Q: A tryptophan stands out in this site, near a cluster of aspartates. What is the target?

A: A SnoaL-like domain-containing protein from Alphaproteobacteria. All structures here are modeled, so every binding effect is a prediction, not a measurement.

Q: The target sequence is: MTPAKKISLHNRIPGLFKDAERRQDRKSNKYGDVPLMSNLQKLVTAYFKGVDDQDIDLILGTLDEDCVFAVETHGVRLGGHAEITGMFERLWADHISVLHDRFHFVDADNGRDIAVRFHVTNTLHDGSLVHKSNCNFFTVNNGKFDSVRVYMSGENTLRNDPDQTTSAG

The starting minibinder is: MLEEKLRAIDENREYLAADQLEQLLHIFRRALARGGDPESEEKLALAVTYLEKVIEERIAEERRRRRRGGRRRR

The first design makes E4R, R34K and R63E. Binder Arg34 grazes target Asp55 and Asp57, while Glu4 and Arg63 have no steady contact. Does predicted binding go down?

A: No, it goes up, and this becomes the working design. Arg4 packs against and hydrogen-bonds to target His125, and Lys34 forms a salt bridge with target Asp57. Either could explain the gain; Glu63 makes no lasting contact.

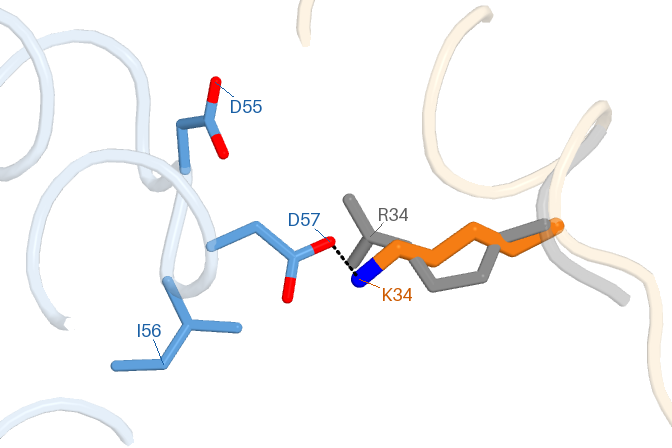
R34K near target Asp55 and Asp57, with the old side chain gray, the new orange and target residues blue. Here and below, any dashes link polar atoms that lie close in one sampled model; the text goes by what most predictions agree on, which may be fewer bonds.

Q: Next come Y15K, Q23H and A45R. Only binder Gln23 has a steady contact, at target Asp52. Is binding tightened or loosened?

A: Greatly tightened, by the look of the prediction, so all three stay. Lys15 hydrogen-bonds to the target's Asp126 backbone and packs on Gly127. His23 keeps the backbone bond to Asp52 and adds packing on target Leu99, while Arg45 stays uninvolved. The wider grip probably helps, though no substitution is isolated.

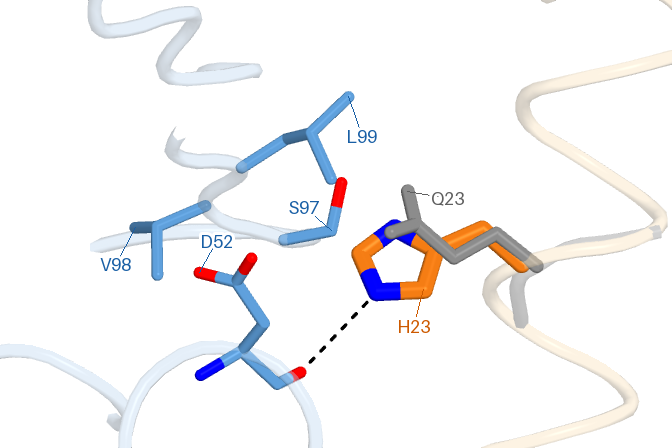
Q23H near target Asp52 and Leu99.

Q: Binder Ile27 packs on target Asp53 and Gln54, Arg30 pairs with Asp53 and Asp55, and Lys34 with Asp55 and Asp57. Do I27R, R30L and K34E sacrifice binding strength?

A: Yes, predicted strength falls sharply, and no reliable pose emerges. Glu34 would face acidic neighbors, making repulsion one plausible cause.

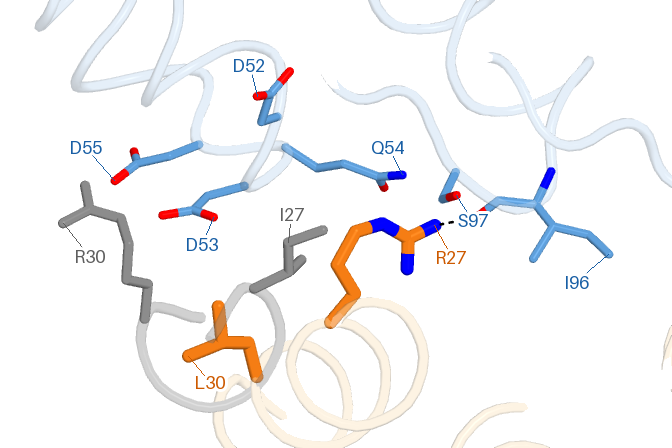
I27R and R30L near target Asp53, Gln54 and Asp55.

Q: Binder Lys5 hydrogen-bonds to the backbone of target Trp92, His95 and Ile96. Leu16 brushes the target, and Glu62 has no steady contact. Would K5E, L16A and E62P make a stronger or weaker binder?

A: Much weaker, as modeled, with no dependable placement. Glutamate cannot donate hydrogen bonds to backbone carbonyls, and proline may disrupt the binder's third helix.

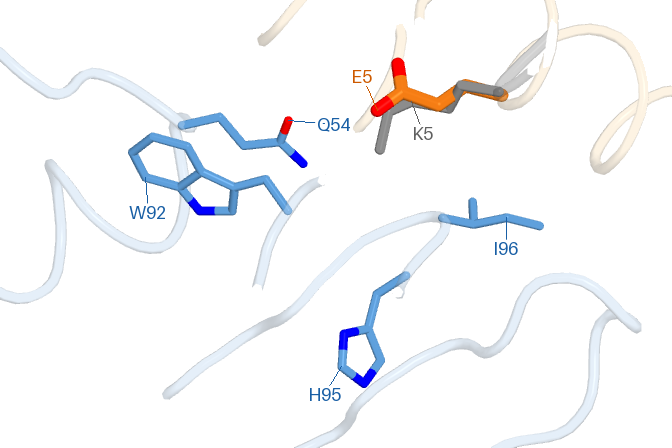
K5E overlaid on the earlier pose, near target Trp92, His95 and Ile96.

Q: Binder Ala8 packs on target Ile96 and His125. After A8S, does binding drop?

A: No, it is predicted to rise, and Ser8 joins the working design. Serine keeps both contacts and adds a hydrogen bond to His125, although binder Arg4 loses its own. A small hydroxyl seems to suit this spot.

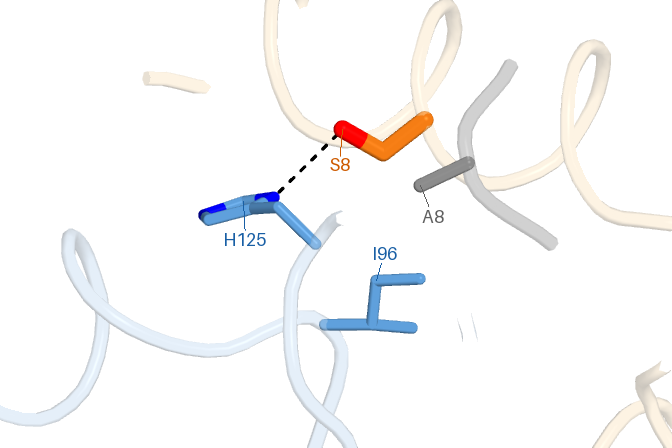
A8S near target Ile96 and His125.

Q: Binder Leu24 also packs on target Ile96. With Ser8 on His125 and Ile27 on Asp53 and Gln54, do S8D, L24E and I27L tighten or loosen binding?

A: They loosen it greatly in the model. Asp8 and Leu27 keep their partners, but Glu24 trades Ile96 for a hydrogen bond to target Ser97. The pose shifts and binder Lys34 loses its salt bridges. Giving up hydrophobic packing may be part of the cost.

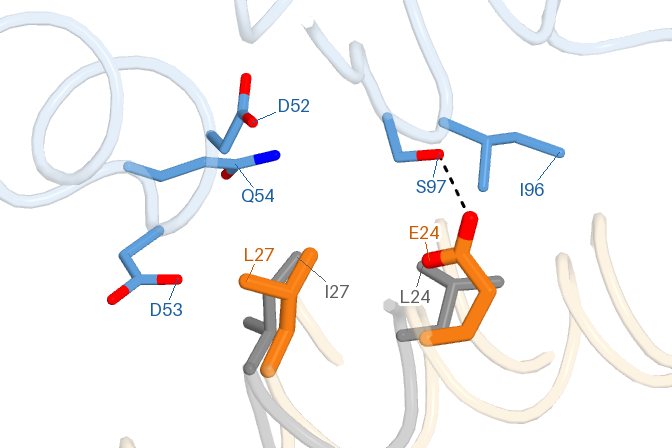
I27L and L24E near target Asp53, Gln54, Ile96 and Ser97.

Q: Binder Arg30 pairs with target Asp53 and Asp55 but lies near target Lys49. Glu42 has no steady contact. Do R30V and E42A cost strength?

A: No, computed strength improves, and both carry forward. Val30 packs on both aspartates, and Ala42 remains uninvolved. Relieving repulsion from Lys49 may outweigh the lost salt bridges, though E42A could contribute.

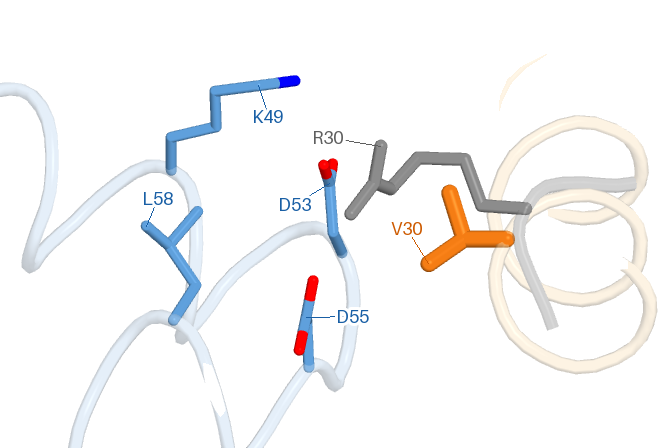
R30V near target Lys49, Asp53 and Asp55.

Q: Binder Met1 rests on target Ala93, Gln20 hydrogen-bonds to Thr123, and Ile27 packs on Asp53 and Gln54. Would M1V, Q20V and I27D bind more strongly or weakly?

A: Far more weakly, by prediction, without a trustworthy pose. Valine cannot make glutamine's hydrogen bond, and Asp27 would bring negative charge to an acidic patch. Either may matter.

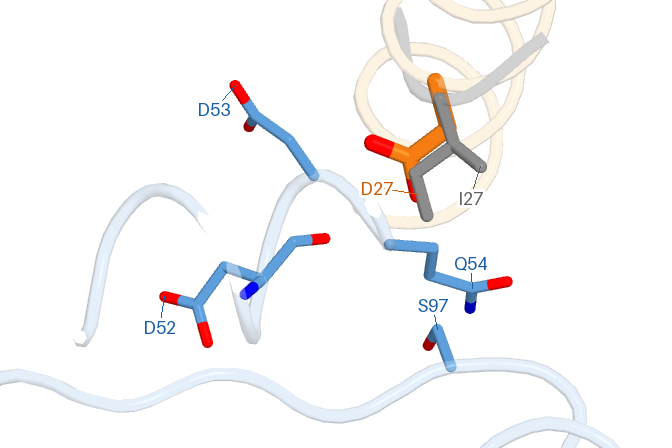
I27D overlaid on the earlier pose, near target Asp52, Asp53 and Gln54.

Q: Binder Ala17 and Ile55 make no steady target contact. Does binding fall after A17S and I55V?

A: No, it stays about level in the prediction, and the working design is unchanged. Neither new residue engages the target, which probably explains it.

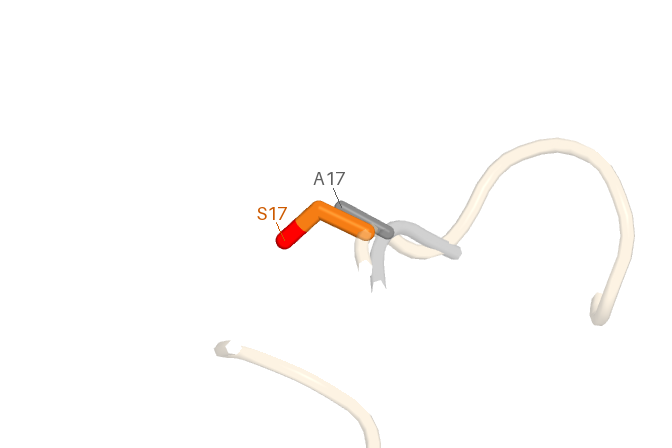
A17S, with no target residue close enough to draw.

Q: Binder Asn12 hydrogen-bonds to the target's His125 backbone and packs on Asp126 and Gly127. Leu16 grazes Thr123, and Leu24 meets Ile96. With N12D, L16M and L24S, is binding tighter or looser?

A: Much looser, the model suggests, and it finds no convincing pose. Asp12 would lose the amide donor and sit beside target Asp126, while Ser24 offers little hydrophobic surface.

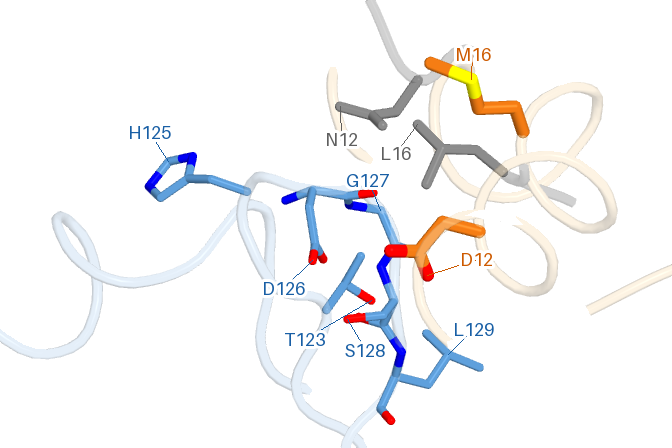
N12D and L16M overlaid on the earlier pose, near target Thr123, His125 and Asp126.

Q: Do Q20M, L24V and K34I sacrifice strength? The old residues meet target Thr123, Ile96 and the Asp55–Asp57 pair, respectively.

A: Yes, heavily, as computed, and the placement is uncertain. Met20 and Ile34 cannot supply the old polar interactions, and Val24 has less reach. Their shares cannot be separated.

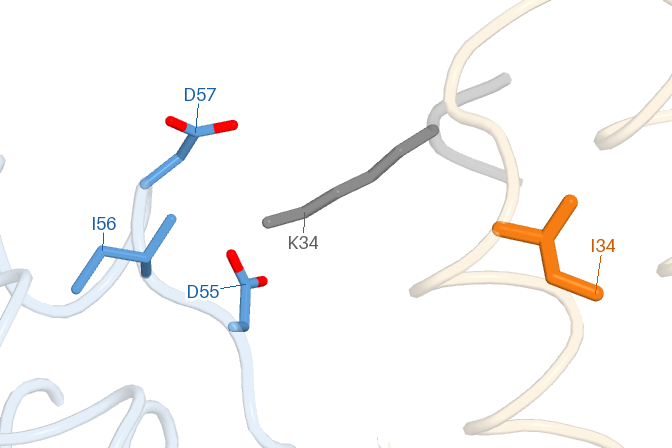
K34I overlaid on the earlier pose, near target Asp55 and Asp57.

Q: Binder Arg4 packs on target His125, Gln20 bonds to Thr123, and His23 meets Asp52 and Leu99. Would R4S, Q20T and H23N give a stronger or weaker binder?

A: A far weaker one is predicted. The pose moves, Ser4 loses contact, and Thr20 and Asn23 only skim the target. These smaller side chains probably fall short of their partners.

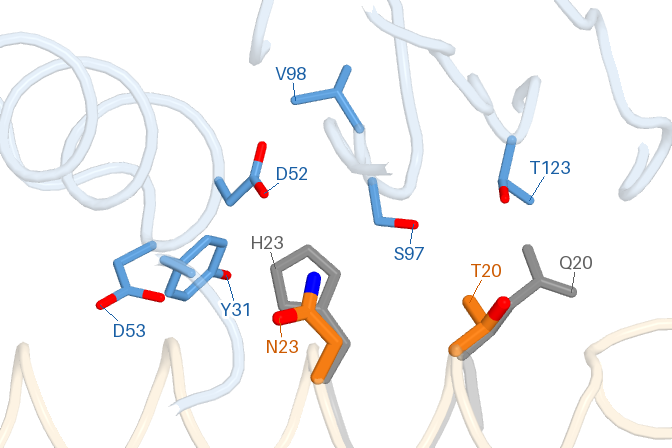
H23N and Q20T near target Asp52, Ser97 and Thr123.

Q: Binder Ser8 and Gln20 hydrogen-bond to target His125 and Thr123, respectively. Does binding decline after S8A and Q20M?

A: Yes, predicted binding drops steeply, with no reliable pose. Both hydrogen bonds become impossible. Earlier designs dock with Ala8, so Met20 is the likelier cause.

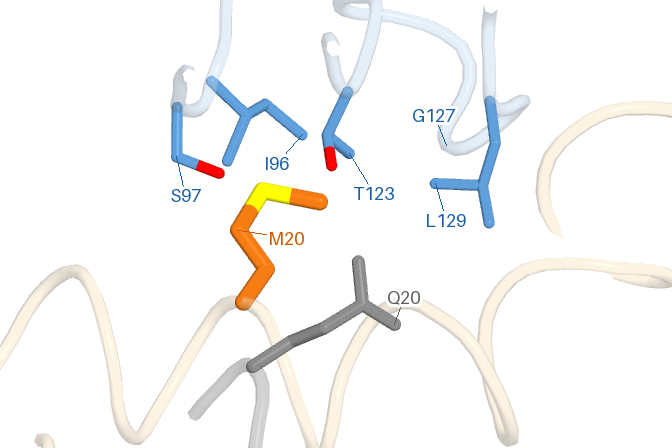
Q20M overlaid on the earlier pose, near target Ser97 and Thr123.

Q: Binder Lys5 grips the target backbone around His95, and Asn12 holds the His125 loop. Do K5R and N12P tighten or loosen binding?

A: They loosen it markedly in the model, leaving the pose unresolved. Proline lacks the amide and probably distorts the binder's first helix, so arginine's own effect is unknown.

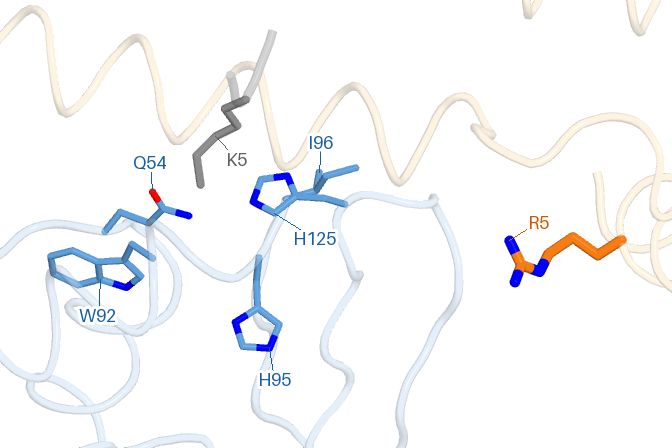
K5R overlaid on the earlier pose, near target Trp92, His95 and Ile96.

Q: Do N12Q and Q20S, replacing the residues bonded to target His125 and Thr123, give up strength?

A: Yes, a large loss is predicted, and no dependable pose appears. Both replacements are polar, but one is longer and one shorter, suggesting that reach matters too.

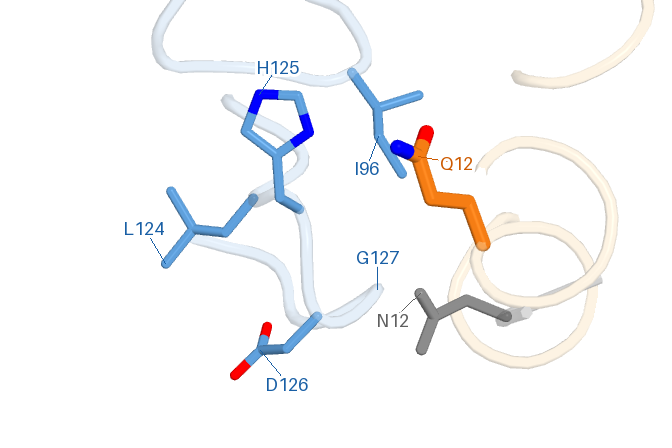
N12Q overlaid on the earlier pose, near target His125, Asp126 and Gly127.

Q: Binder Arg4 packs on target His125, Val30 on Asp53 and Asp55, and Lys34 pairs with Asp55 and Asp57. Would R4E, V30E and K34G be stronger or weaker?

A: Much weaker, by computation. The pose shifts and all three positions lose steady contact. The acidic patch probably repels Glu30, and Gly34 offers it no countercharge.

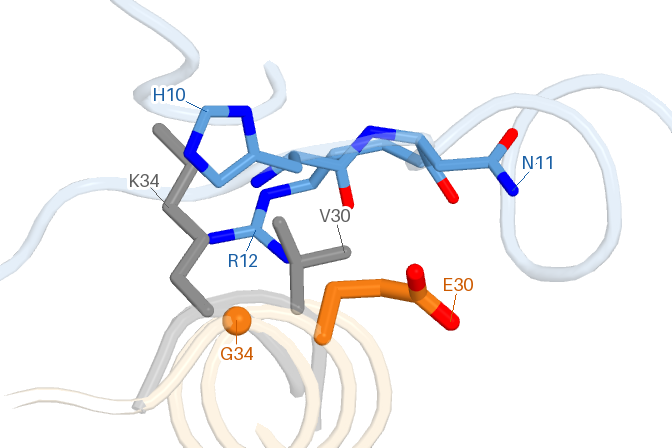
K34G and V30E near target His10, Asn11 and Arg12.

Q: Which design is best overall?

A: The working design reached with R30V and E42A, predicted to bind far better than the start, with a confidently modeled interface: MLERKLRSIDENREKLAADQLEHLLHIFRVALAKGGDPESEAKLRLAVTYLEKVIEERIAEEERRRRRGGRRRR

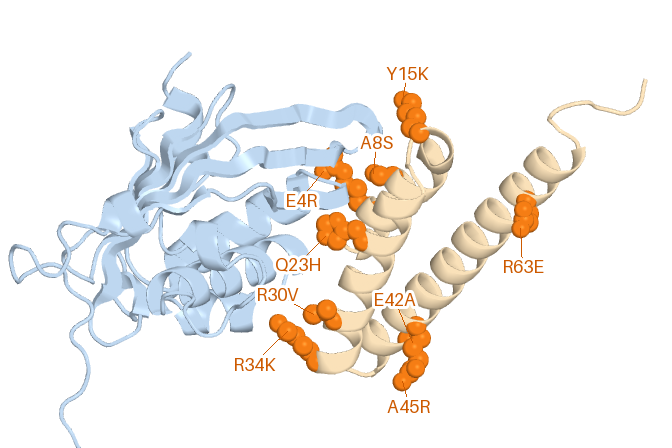
The final complex, target pale blue and binder pale orange, with side chains differing from the start as orange spheres.

Q: What does this target want from a binder?

A: On the binder's first helix, the predictions favor Lys5 donating to the backbone around target His95, and Arg4, small polar Ser8, Asn12 and Lys15 along the target's His125–Gly127 loop.

On the second helix, they favor Gln20 reaching target Thr123, His23 spanning Asp52 and Leu99, and hydrophobic Leu24 on Ile96. Uncharged, branched Ile27 and Val30 cover the acidic patch, with positive Lys34 pairing with Asp55 and Asp57.

They disfavor acidic residues facing that patch, prolines within helices, and replacing Asn12, Gln20 or Leu24, although those losses all come from combined substitutions.